# Mutating a minibinder against a bacterial cupin

Target, a bacterial cupin: MIEKYNIFDEIPIDKNQEIFFEIFKNEKIKIEKIVSNGQKSPENFWYEQEKSEYILLLEGFAILQFEDFEVELKKGDCLNIKAFQKHRVKFTSLDEPTIWFAVFY

Starting binder: QKKLVMAYVSVSKLLSGRWAFMVVGYLAEEEDVERGSITAKRVSEKSEPYDTEEEAERAKAEKIAELRALGVEVQ

The predicted pose of the binder on its target:
Amino acid sequence: MIEKYNIFDEIPIDKNQEIFFEIFKNEKIKIEKIVSNGQKSPENFWYEQEKSEYILLLEGFAILQFEDFEVELKKGDCLNIKAFQKHRVKFTSLDEPTIWFAVFY
Amino acid sequence: QKKLVMAYVSVSKLLSGRWAFMVVGYLAEEEDVERGSITAKRVSEKSEPYDTEEEAERAKAEKIAELRALGVEVQ
């Protein structure tokens, strides 16, 4: 059975919290859509994940902070966060939703 | 030992048209929390599906209460 999903069919606007959608999961990977409306990581809070994370920004704007540098992301930007690479979200746009497509592998 | 220190809980509509909540949790060492600089391992869990948004929202509220009773900061 073929299941078609359009990432843009549901884009909730919630100023209080990020909304997470599990798009796909099997034994090897997980795919999430994440919608941010200005949320960012708590102060001094770093993520360090056992799985690598490939990110595509579908809409909006964000700043990811790594230990030694920052990366600005705009619509269409992709990047790979390696397993155990510390990072955090420094900023997401306040004026439009930021839509993340993330693959954990 | 790492413990769950913070979580997000959100309701979303599934492809089936049913509803679920998802917990995105962060595990950290107690020493890191005391020091005020936290390095966290991300974990996530999706609930069973519910037929309506209202059912999923009620289940979300119960999950949040459970997490807060365990000392987890729910955003």
């Amino acid at each position: 059975m073929i299941e078609k999903y359009n990432i843009f069919d549901e884009i909730p606007i919630d100023k209080n919290q990020e909304i997470f959608f599990e798009i796909f999961k099997n034994e090897k990977i997980k795919i999430e859509k994440i919608v941010s409306n200005g949320q960012k990581s708590p102060e001094n809070f770093w993520y360090e994940q056992e799985k690598s994370e490939y990110i595509l920004l579908l809409e909006g704007f964000a700043i990811l902070q790594f230990e030694d540098f920052e990366v600005e992301l705009k619509k269409g930007d992709c990047l790979n966060i390696k397993a155990f690479q510390k990072h955090r979200v420094k900023f997401t746009s306040l004026d439009e939703p930021t839509i993340w497509f993330a693959v954990f592998y | 030992q790492k413990k769950l220190v913070m979580a997000y809980v959100s309701v979303s509509k599934l492809l089936s048209g049913r509803w679920a909540f998802m917990v995105v949790g962060y595990l950290a060492e107690e020493e890191d929390v005391e020091r005020g600089s936290i390095t966290a391992k991300r974990v996530s869990e999706k609930s069973e599906p519910y037929d309506t948004e209202e059912e999923a929202e009620r289940a979300k509220a119960e999950k949040i209460a459970e997490l807060r009773a365990l000392g987890v900061e729910v955003q």

Every structure and binding effect described here is a computational prediction, not a measurement.

## Variant 1

Problem: The starting binder has no reliable placement on the target, so its contacts are unknown. What follows from mutating Tyr8 to Phe in its first strand?

Solution: Predicted binding is about the same, and the starting design stays. Phe8, lacking the hydroxyl, only grazes target Gln17.

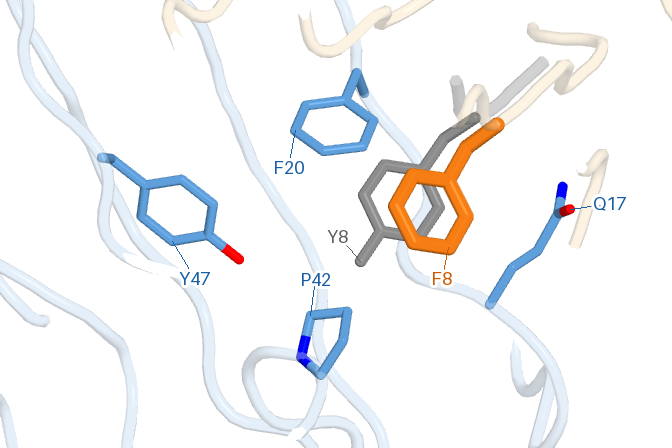
Tyr8 to Phe, with the old side chain gray, the new one orange, and target Gln17, Phe20, Pro42 and Tyr47 blue. Only one of the repeated predictions is pictured each time, with dashes for its possible hydrogen bonds; the text goes by what most predictions agree on, which may be fewer bonds.

## Variant 2

Problem: Lys41 to Val removes a positive charge from the binder's third strand. Does it matter?

Solution: Little changes in predicted binding, so Lys41 stays. The short valine merely brushes target Glu48.

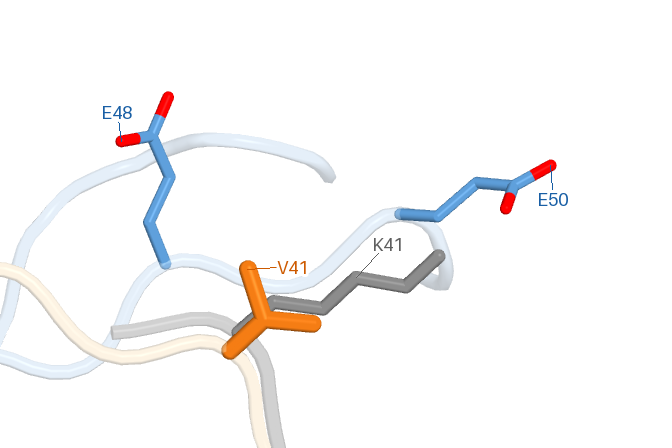
Lys41 to Val, with target Glu48 and Glu50.

## Variant 3

Problem: What does Ser10 to Ile, adding hydrophobic bulk to the binder's first strand, do?

Solution: The variant is predicted to bind more weakly and is dropped. It has no dependable docked structure to explain why.

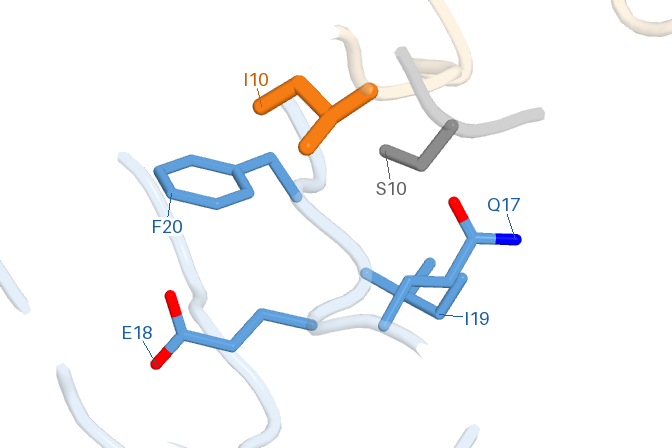
Ser10 to Ile, with target Gln17 through Phe20.

## Variant 4

Problem: Lys13 to Ala trims a charged side chain from the same strand. How does the binder fare?

Solution: It is predicted to bind more weakly, so Lys13 remains. The charge may matter, but the placement is too uncertain to tell.

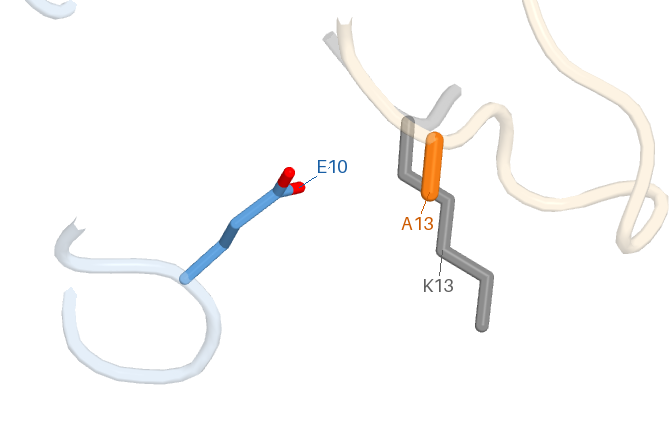
Lys13 to Ala, with target Glu10.

## Variant 5

Problem: Met22 to Trp puts a large aromatic group on the binder's second strand. What results?

Solution: Weaker binding is predicted, and Met22 is retained. No trustworthy contacts emerge to suggest a cause.

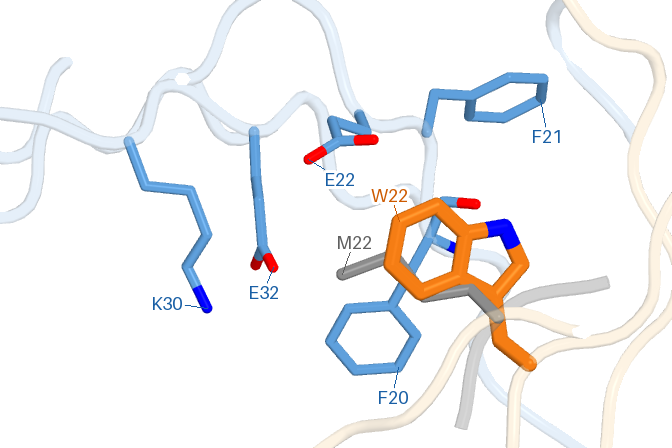
Met22 to Trp, with target Phe20, Glu22 and Glu32.

## Variant 6

Problem: What about Met6 to Asn, a shorter, polar side chain on the binder's first strand?

Solution: Predicted to bind more weakly, this variant is discarded. Lost hydrophobic surface is a possible cause, though the docking remains unresolved.

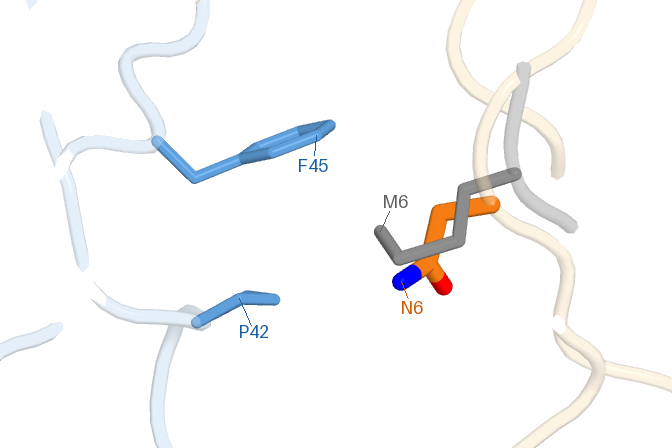
Met6 to Asn, with target Pro42 and Phe45.

## Variant 7

Problem: Tyr8 to Arg adds a positive charge to the starting binder's first strand. What happens?

Solution: The variant is predicted to bind more tightly and becomes the best design so far. Arg8 forms a salt bridge with target Glu18, lies against target Phe20 and hydrogen-bonds to the backbone of target Lys40. Since Phe made no difference here, the charged, hydrogen-bonding tip probably supplies the gain.

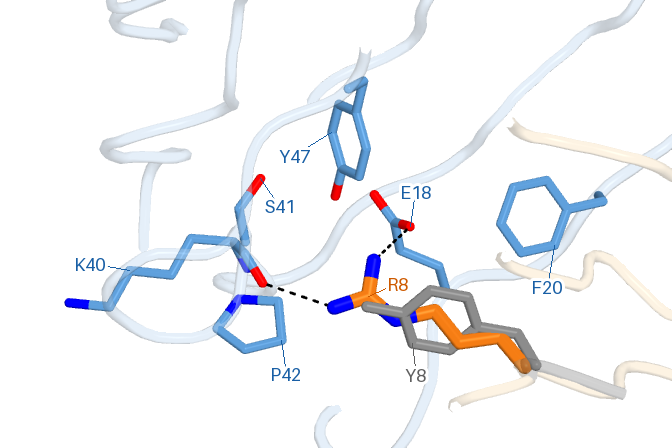
Tyr8 to Arg, with target Glu18, Phe20 and Lys40.

## Variant 8

Problem: In the binder's third strand, Ile38 rests on target Phe45 and makes backbone hydrogen bonds with target Asn44 and Trp46, while Lys41 salt-bridges target Glu50. What do Ile38 to Tyr and Lys41 to Phe do together?

Solution: The pair is predicted to bind far more weakly, and neither mutation is kept. The binder loses its defined placement. Crowded strand pairing or the missing salt bridge could be responsible, but the effects cannot be separated.

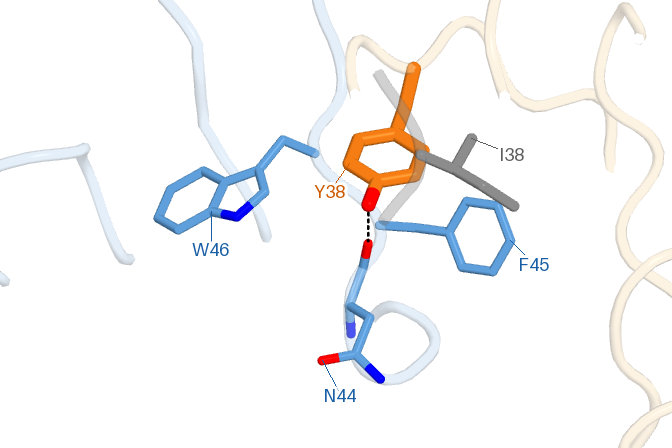
Ile38 to Tyr, with target Asn44, Phe45 and Trp46.

## Variant 9

Problem: Binder Lys46, in the third strand, lies against target Glu22 and forms a salt bridge with it. How does Lys46 to Arg compare?

Solution: Tighter binding is predicted, and Arg46 is carried forward. It still touches target Glu22, but the salt bridge disappears, as does binder Arg42's contact with target Gln49. These contacts do not explain the gain.

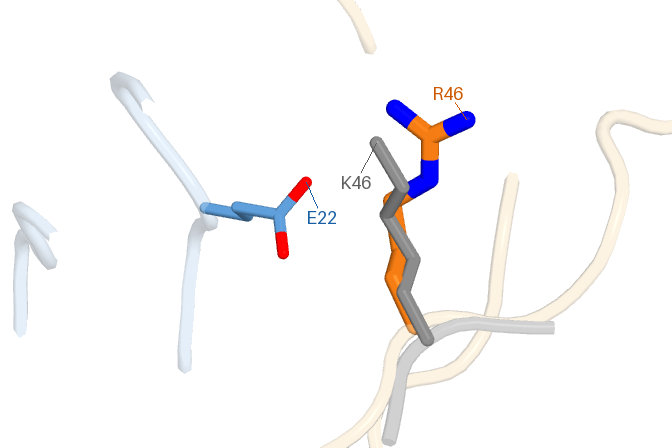
Lys46 to Arg, with target Glu22.

## Variant 10

Problem: Binder Tyr26, in the second strand, sits against target Phe45 and Tyr47. What does Tyr26 to His change?

Solution: Predicted binding holds roughly level, so Tyr26 stays. His26 keeps both contacts and hydrogen-bonds to target Tyr47. Binder Lys41 and Arg42 gain contacts with target Gln49 and Tyr47 respectively, while binder Val5 leaves target Phe45. The changes may cancel.

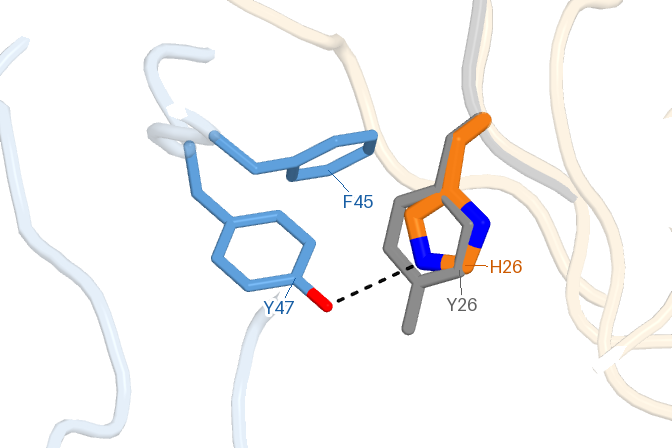
Tyr26 to His, with target Phe45 and Tyr47.

## Variant 11

Problem: In the binder's loops, Leu15 contacts target Tyr5 and Ser37 skims target Asn44. What comes of combining Leu15 to Phe with Ser37 to Asn?

Solution: This design is predicted to bind more tightly, and both mutations are kept. Phe15 reaches target Glu3, Tyr5 and Ile23, while Asn37 lightly brushes target Asn44 and Trp46. Broader packing may help, but neither mutation can be credited alone.

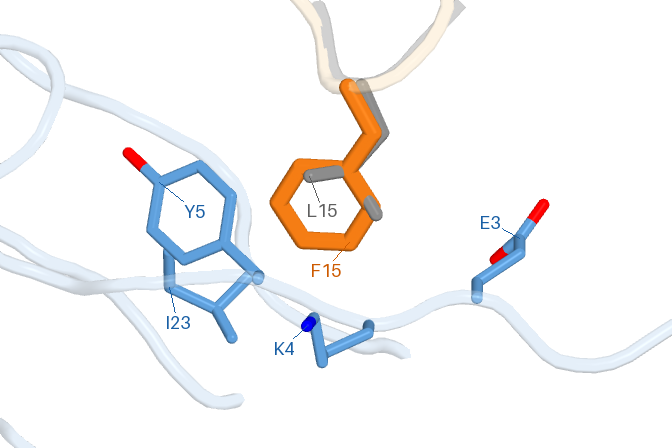
Leu15 to Phe, with target Glu3, Tyr5 and Ile23.

## Variant 12

Problem: Binder Ser44, in the third strand, hydrogen-bonds to target Lys30 and Glu32, and its backbone also bonds to that lysine. What is the effect of Ser44 to Phe?

Solution: Predicted binding weakens sharply, so Ser44 stays. The variant no longer docks convincingly, probably because a bulky ring cannot replace a small hydroxyl beside two charged groups.

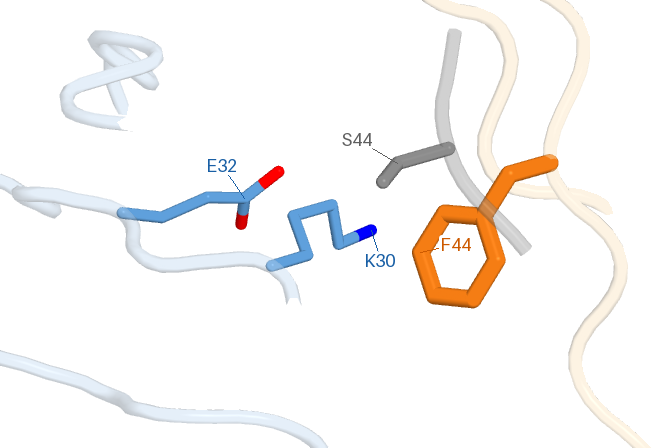
Ser44 to Phe, with target Lys30 and Glu32.

## Variant 13

Problem: Binder loop residue Phe15 touches target Glu3, Tyr5 and Ile23. How does Phe15 to Ile fare?

Solution: It is predicted to bind about as tightly as the best design so far, which keeps Phe15. Ile15 retains target Glu3 and Tyr5, suggesting that neither the ring nor the contact with target Ile23 is essential.

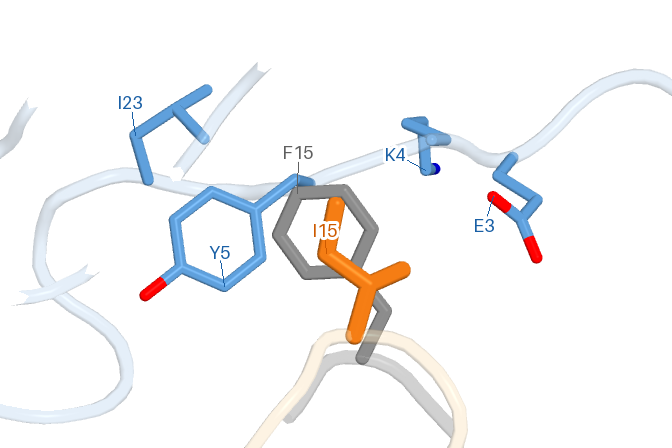
Phe15 to Ile, with target Glu3, Tyr5 and Ile23.

## Variant 14

Problem: Binder Ser10, in the first strand, touches target Ile19 and hydrogen-bonds to the backbone of target Phe20. What follows from Ser10 to Asp?

Solution: The variant is predicted to bind much more weakly and is dropped. Asp10 still touches target Ile19 but hydrogen-bonds to target Gln17 instead. Binder Arg8 loses target Phe20 and Lys40, and binder Met6 loses target Pro42, although binder Arg42 gains target Phe20. With Ile also unfavorable, this site seems to need a small hydrogen-bond donor.

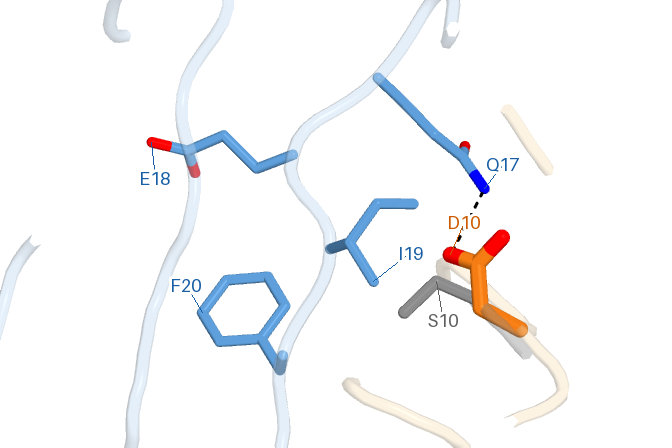
Ser10 to Asp, with target Gln17 through Phe20.

## Variant 15

Problem: Binder Arg42, in the third strand, salt-bridges target Glu32 and leans on target Phe104. What does Arg42 to Gln do?

Solution: Far weaker binding is predicted, and Arg42 remains. No reliable complex emerges, plausibly because the shorter, neutral glutamine cannot supply the salt bridge.

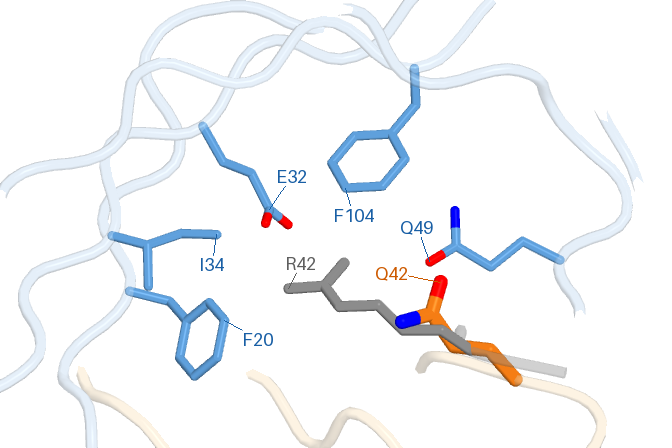
Arg42 to Gln, with target Glu32 and Phe104.

## Variant 16

Problem: Binder Met6, in the first strand, spans target Pro42 and Phe45. How does Met6 to Val compare?

Solution: With valine, the binder is predicted to bind far more weakly, so Met6 stays. Val6 touches only target Phe45, and binder Phe15 loses target Glu3 and Ile23. As Asn was also unfavorable, methionine's long, flexible hydrophobic reach probably matters.

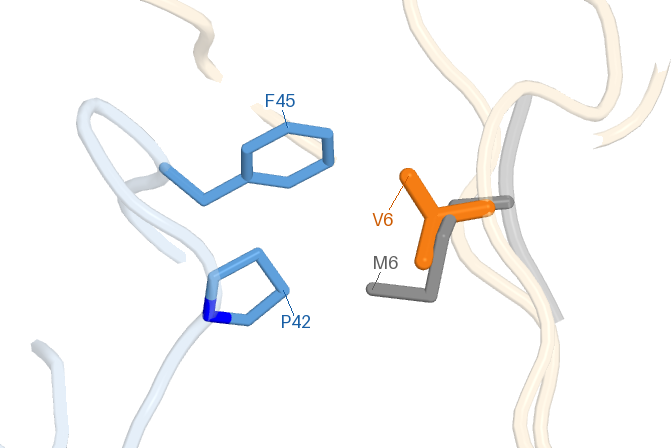
Met6 to Val, with target Pro42 and Phe45.

## Variant 17

Problem: Binder loop residue Ser16 makes no lasting target contact. What happens with Ser16 to Asp?

Solution: The variant is predicted to bind more tightly and becomes the best design so far. Asp16 also lacks a steady target partner, and binder Phe15 loses target Ile23, so the contacts leave the gain unexplained.

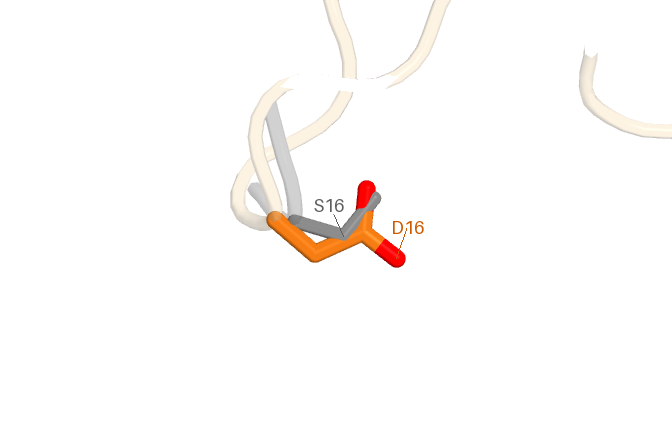
Ser16 to Asp, with no target residue near enough to draw.

## What this target wants from a binder

The best design overall: QKKLVMARVSVSKLFDGRWAFMVVGYLAEEEDVERGNITAKRVSERSEPYDTEEEAERAKAEKIAELRALGVEVQ

It carries Tyr8 to Arg, Leu15 to Phe, Ser16 to Asp, Ser37 to Asn and Lys46 to Arg. It is predicted to bind far more tightly than the start, with a confidently modelled interface.

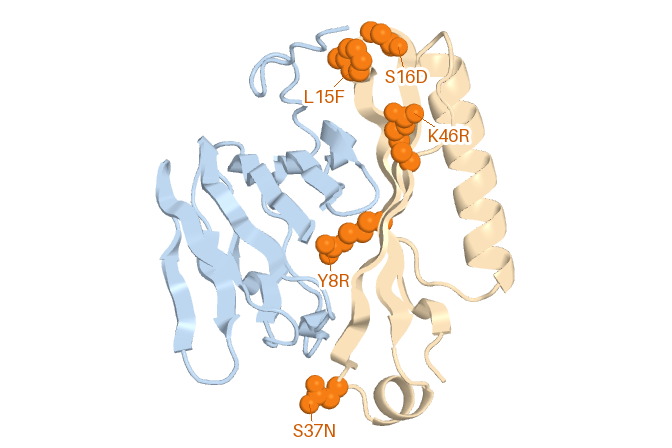
The final complex, with the target pale blue, the binder pale orange and mutated side chains as orange spheres.

The predictions favor a binder whose third strand pairs, through the backbones of Ile38 and Ala40, with target Asn44, Trp46 and Glu48. Binder Val5, Met6 and Tyr26 cover target Phe45, with position 6 preferring a long hydrophobic side chain, while binder Met22 and Val24 cover target Phe20.

Around this packing, they favor positive side chains facing target glutamates: binder Arg8, Lys41 and Arg42 pair with target Glu18, Glu50 and Glu32 respectively, and binder Arg46 touches target Glu22. Small hydroxyl groups suit binder positions 10 and 44, whereas position 15 tolerates Ile and position 26 tolerates His.

In the binder, the predictions argue against shortening Met6, replacing Ser10 or Ser44 with larger residues, neutralizing Arg42, or placing aromatic rings at 38 and 41 together. Ala13 and Trp22 are also disfavored, though they were tried only in the starting design.